Mutating a nanobody against an archaeal DUF357 protein

The surface our binder covers is built from helices, with aromatic and aliphatic side chains lying among polar and charged ones. It belongs to a DUF357 domain-containing protein from Candidatus Aenigmatarchaeota archaeon, and the binder is a nanobody of 113 residues.

The target sequence: MSTEEKLREEIKKWMKRLEEAVEKTRALNNKGGEFLANIKAYQSDSLHFYQKGDLIRSFEALIWAWAYLEIGKDIGILG

The starting nanobody: DVQLQASGGGSVQAGGSLRLSCVASQNIVRKKVMGWYRQVPGSQRERVALILPRFIYYAGSVEGRFTISRDNAKNSIYLQMNNLKPEDSAVYYCRAYFIGDYWGQGTQVTVSS

Every structure and every effect on binding here comes from a computer prediction, with nothing measured. Residues are numbered sequentially along each chain, without an antibody numbering scheme. Mutations are always in the binder, and each design is built from and compared with the current lead, the best design up to that point.

1. Before we order V33A with F55M, should we expect the pair to hurt binding? Yes, predicted binding suffers badly. In the starting design, V33 in CDR1 rests against the target's W64 and I71, while F55 in CDR2 lies among the target's K31, F35, Y68 and I75. The variant cannot be placed reliably, so we have no new contacts to read. Lost hydrophobic packing is a plausible cause, at either position or both.

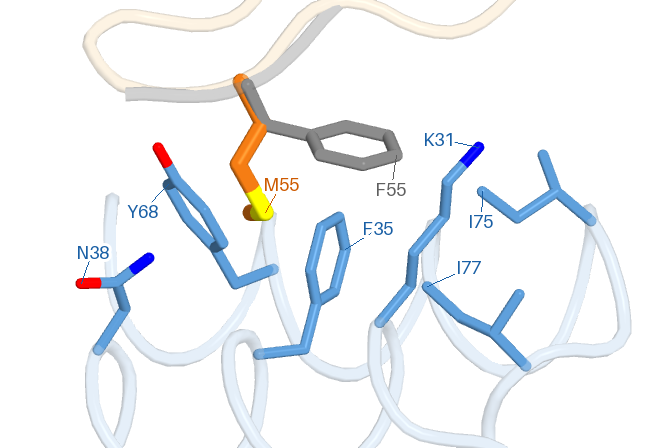
F55M, overlaid on the earlier pose, with the old side chain gray, the new one orange and target residues including F35, Y68 and I75 blue. Each close-up shows one of several predicted models, with close polar atoms joined by dashes; the text counts only contacts that most of the models share.

2. Does K31R with R54K weaken or strengthen the modelled association? It weakens it. The binder's K31, in CDR1, only grazes target W64, whereas arginine forms a salt bridge with target E60. In CDR2, lysine keeps R54's backbone hydrogen bond to target Y68 but loses the packing against target Y42. That loss may outweigh both the new bridge and an added contact between binder L50 and target I71.

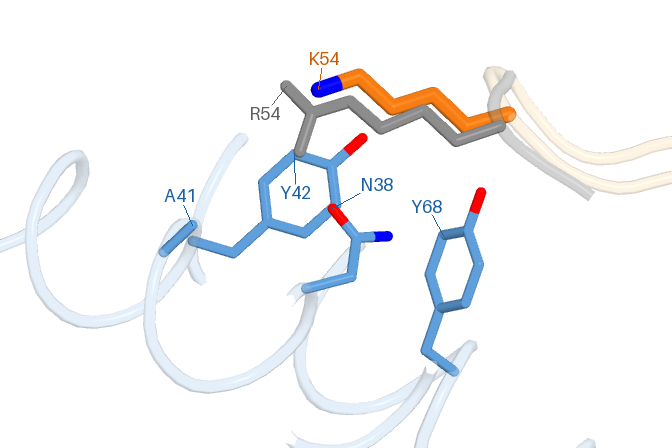
R54K beside target N38, A41, Y42 and Y68.

3. If the binder carried K32F and Y97R, would predicted binding get stronger? No, it would be far weaker. K32 in CDR1 brushes target W64, and Y97 in CDR3 brushes target I71. With both replaced, no dependable pose emerges, and such faint original contacts do not explain so large a loss.

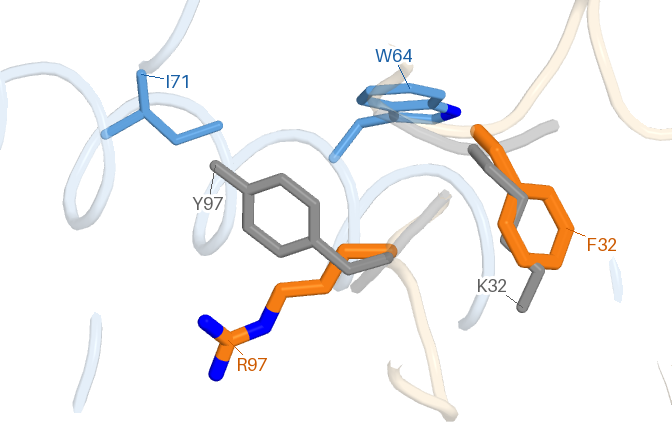
Y97R and K32F, overlaid on the earlier pose, near target W64 and I71.

4. Suppose we order F55Y with Y57L: does predicted binding suffer? Yes, severely. Both CDR2 residues lean on target I75, and F55 also meets the target's K31, F35 and Y68. One mutation adds a hydroxyl to a ring with several neighbours, while the other removes a ring. Either could disturb the fit, but the new pose is too uncertain to show how.

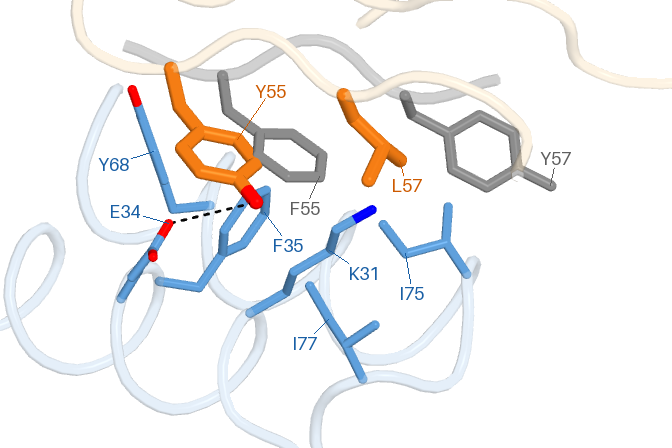
F55Y and Y57L with target K31, F35, Y68 and I75.

5. Do P53F and R54K loosen or tighten the predicted association? They loosen it greatly, leaving no trustworthy pose. P53 in CDR2 sits against the target's W64 and Y68, with its neighbour R54 along target Y42. Phenylalanine is much larger than proline and lacks its backbone constraint, so the loop may change shape, though the lysine could share the blame.

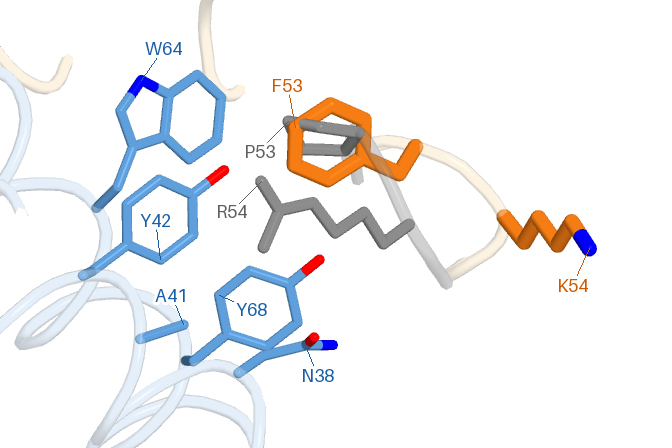
P53F and R54K with target N38, Y42, W64 and Y68.

6. Would a binder with V33A and R54G be expected to hold on more firmly? No, its predicted hold is far weaker, and its placement becomes uncertain. Alanine offers less than valine to the target's W64 and I71, and glycine has no side chain to lay against target Y42. The pair probably gives up packing while making CDR2 more flexible.

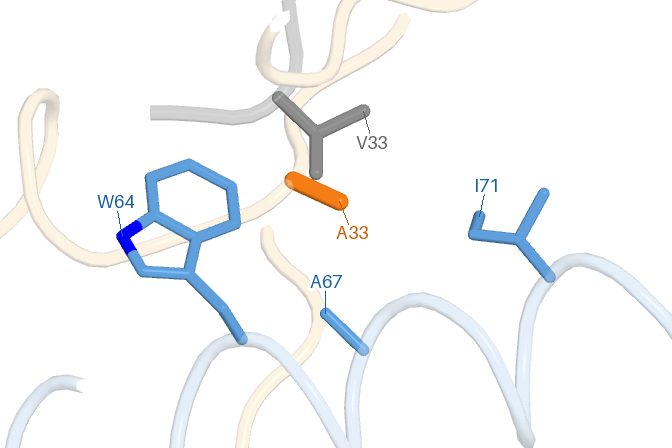
V33A facing target W64, A67 and I71.

7. Before F55N and F98L go on the order sheet, do they hurt predicted binding? No, they help, and this design becomes the current lead. N55 gives up phenylalanine's contacts with target K31 and I75, keeps those with F35 and Y68, and hydrogen-bonds to target N38 and Y68. In CDR3, F98 covers the target's W66, A67 and E70, whereas leucine covers I63, W64 and A67. Elsewhere, binder R54 reaches target N38, and the binder's framework E63 forms a salt bridge with target K31. A small amide seems well suited to the polar groups near position 55, but we cannot divide the credit between the mutations.

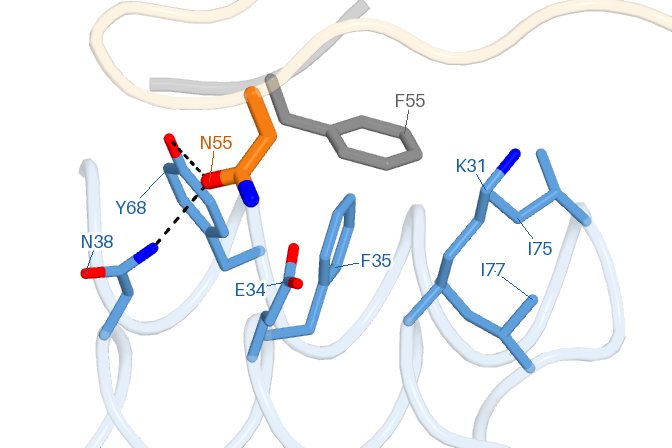
F55N among target K31, F35, N38, Y68 and I75.

8. Does K32F alone weaken or strengthen the computed association? It strengthens it, and we carry it forward. Phenylalanine, like lysine, only skims target W64. Meanwhile binder L52 loses target I71 and binder L98 loses target A67, so the contacts do not explain the gain. The result does cast suspicion on Y97R in design 3, although the surrounding sequence differs.

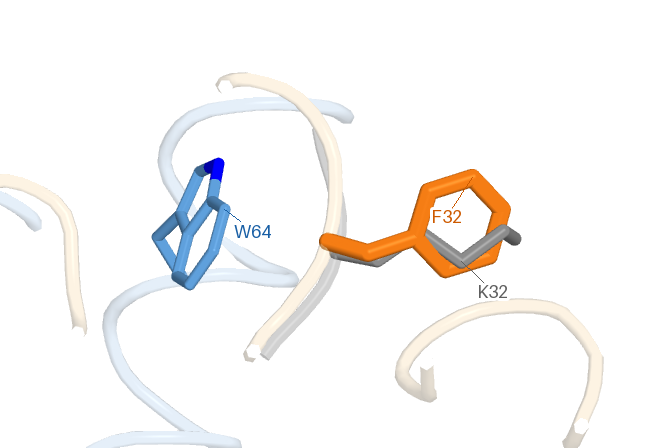
K32F near target W64.

9. If we add L52F and Y57L, does predicted binding get stronger? No, it falls sharply. In CDR2, F52 keeps leucine's contacts with target F35 and Y68 and adds I71. L57 keeps target I75 and adds the target's K31 and F35. Touching more residues need not mean fitting better, and the larger ring at 52 may crowd the interface.

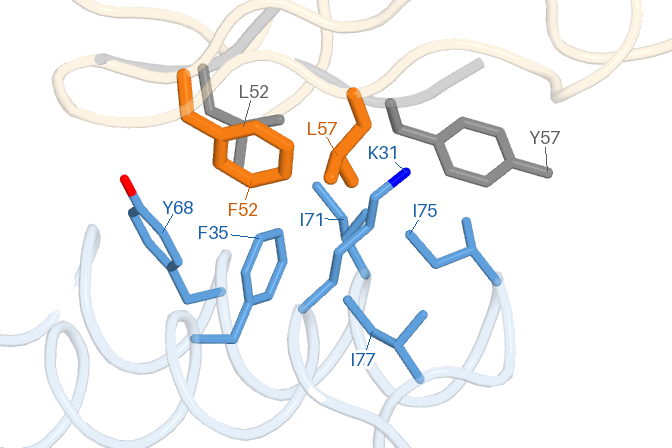
L52F and Y57L against target K31, F35, Y68, I71 and I75.

10. Should we expect V33Y to cost us any binding? Yes, the predicted cost is large, and the binder has no reliable pose. Valine fits against the target's W64 and I71, where tyrosine probably lacks room. Both designs with alanine here also fare badly, which suggests a site sized for valine, though each carries a second mutation.

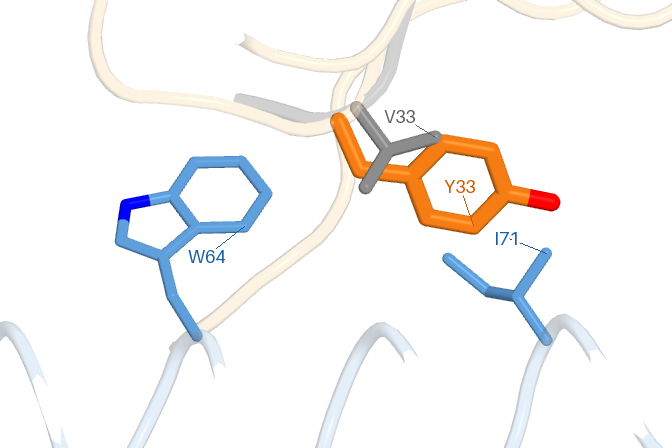
V33Y facing target W64 and I71.

11. Which way do F32S and Y57V move the modelled association? They strengthen it, and both pass into the current lead. Serine at 32 stays at the fringe of target W64, so a ring there appears dispensable. V57 keeps tyrosine's contact with target I75 and adds F35, while binder R54 gains a salt bridge with target D45. A compact valine may let CDR2 settle more favorably, though serine could contribute too.

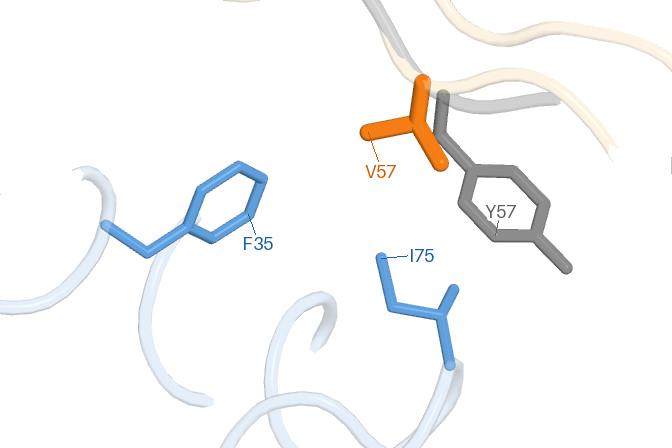
Y57V beside target F35 and I75.

12. Would L50S with N55Y give stronger predicted binding? No, it would be much weaker, with no settled pose. L50 in CDR2 makes only glancing contact with target I71, while N55 hydrogen-bonds to target N38 and Y68. Tyrosine probably cannot reproduce the short amide's geometry, and serine may deprive the loop of hydrophobic support.

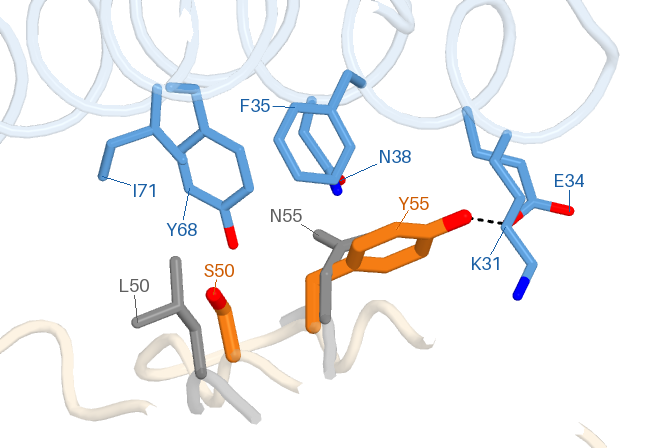
N55Y and L50S with target F35, N38, Y68 and I71.

13. Before we commit to P53G and V57Y, do they harm modelled binding? Yes, greatly. Glycine hardly reaches the target's W64 and Y68, where proline sits snugly, and Y57 keeps target I75 but loses F35. Binder L52 gains a backbone hydrogen bond to target Y68, yet binder R54 loses the target's N38, Y42 and D45. The damage seems to spread along the loop to a residue that is not itself mutated.

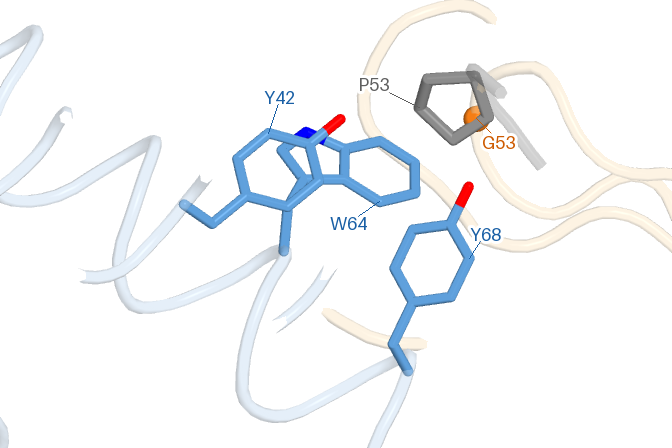
P53G with target Y42, W64 and Y68.

14. Does R54D with N55Y weaken or strengthen the predicted association? It weakens it drastically. D54 retains the backbone hydrogen bond to target Y68 but loses the packing on N38 and Y42 and the bridge to target D45, which it may now repel. Y55 lies against target K31 and F35 without asparagine's hydrogen bonds, and the binder's framework R47 slips off target I75. Losing so much polar pairing is a likely cause.

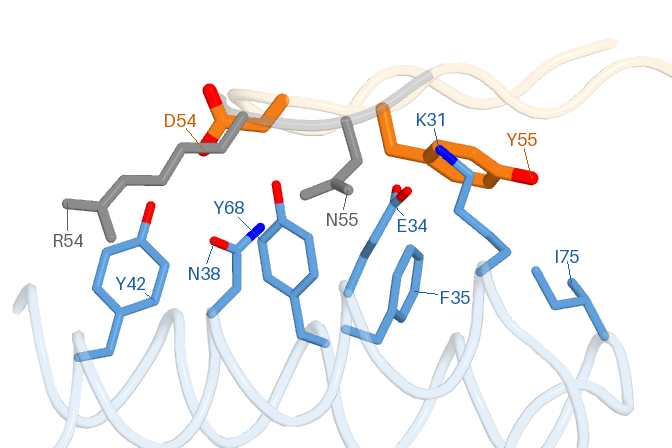
N55Y and R54D among target K31, F35, N38, Y42 and Y68.

15. If the binder carried only Y97V, would we expect tighter binding? No, predicted binding weakens. Tyrosine just reaches target I71, and valine makes no consistent target contact. So small a contact explains little, and the ring may instead help to shape CDR3.

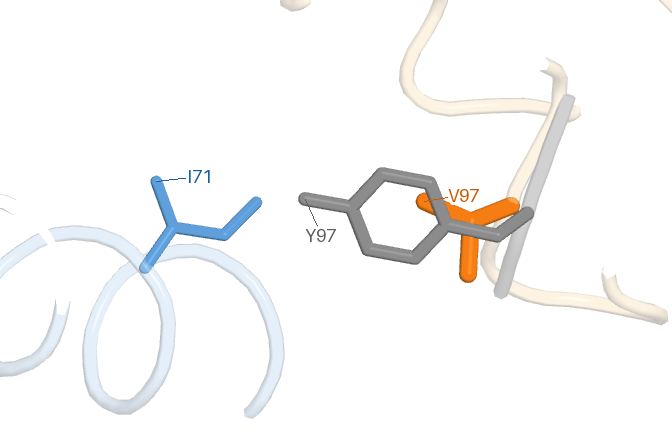
Y97V near target I71.

16. Is there a predicted penalty for ordering V57Y with Y97R? Yes, a heavy one. R97 trades a light touch on target I71 for a salt bridge with target D74. However, Y57 keeps only target I75, losing F35, and binder R54 loses its bridge to target D45. That bridge also disappears in design 13, which suggests that tyrosine at 57 interferes with it.

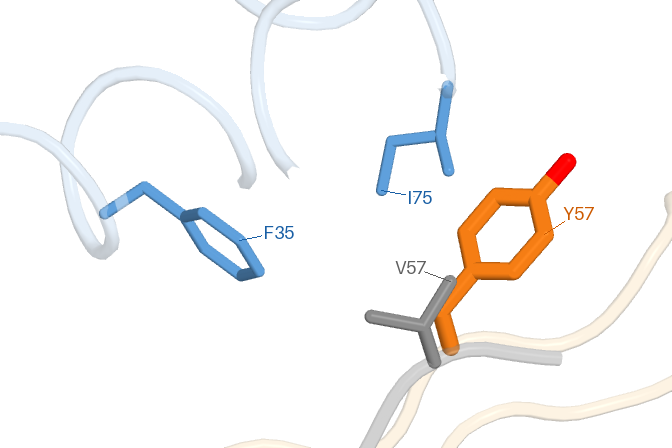
V57Y beside target F35 and I75.

17. Do L52F and L98F strengthen or weaken the computed association? They weaken it by a wide margin. F52 adds target F35 to leucine's Y68 and I71. F98 keeps target I63 but leaves W64 for W66, A67, E70 and I71. Binder L50 gains target I75 and binder V57 gains target K31, but binder R47 loses its salt bridge with target D74. The larger rings may push the binder out of its preferred seat.

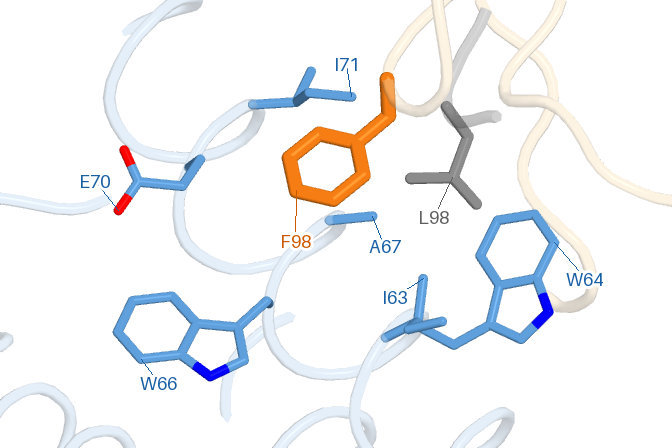
L98F among target I63, W64, W66, A67, E70 and I71.

The best design overall is design 11, which carries K32S, F55N, Y57V and F98L relative to the start. It is predicted to bind far better than the starting nanobody, and its interface is modelled with confidence.

Its sequence: DVQLQASGGGSVQAGGSLRLSCVASQNIVRKSVMGWYRQVPGSQRERVALILPRNIVYAGSVEGRFTISRDNAKNSIYLQMNNLKPEDSAVYYCRAYLIGDYWGQGTQVTVSS

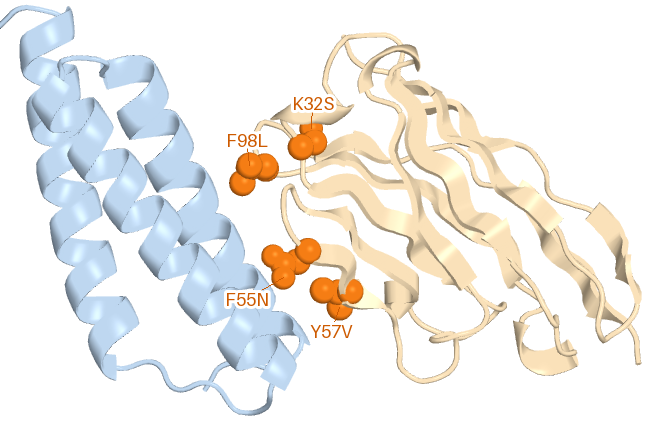
The final complex, with the target pale blue, the binder pale orange and the side chains that differ from the start as orange spheres.

So what does this target want from a binder? The predictions favor compact hydrophobic side chains against its nonpolar surface: V33 on target W64 and I71, L52 on target Y68 and I71, P53 on target W64 and Y68, V57 on target F35 and I75, and L98 on target I63 and W64.

Around that packing they favor well-placed polar groups, chiefly in CDR2. Arginine at 54 lies along target Y42 and pairs with D45, and asparagine at 55 hydrogen-bonds to target N38 and Y68. The framework adds salt bridges from R47 to target D74 and from E63 to target K31, though neither is tested by mutation. Tyrosine at 97 and a replacement for lysine at 32 are also favored, despite their slight contacts.

The predictions argue against tyrosine at binder position 33 and valine at 97. With less certainty, because these mutations come in pairs, they also argue against alanine at 33, arginine at 97, aromatic rings at 52, 55, 57 or 98, and replacing P53 or R54. On this surface, extra contacts or a new salt bridge are no assurance of better predicted binding, especially when existing interactions are lost in exchange.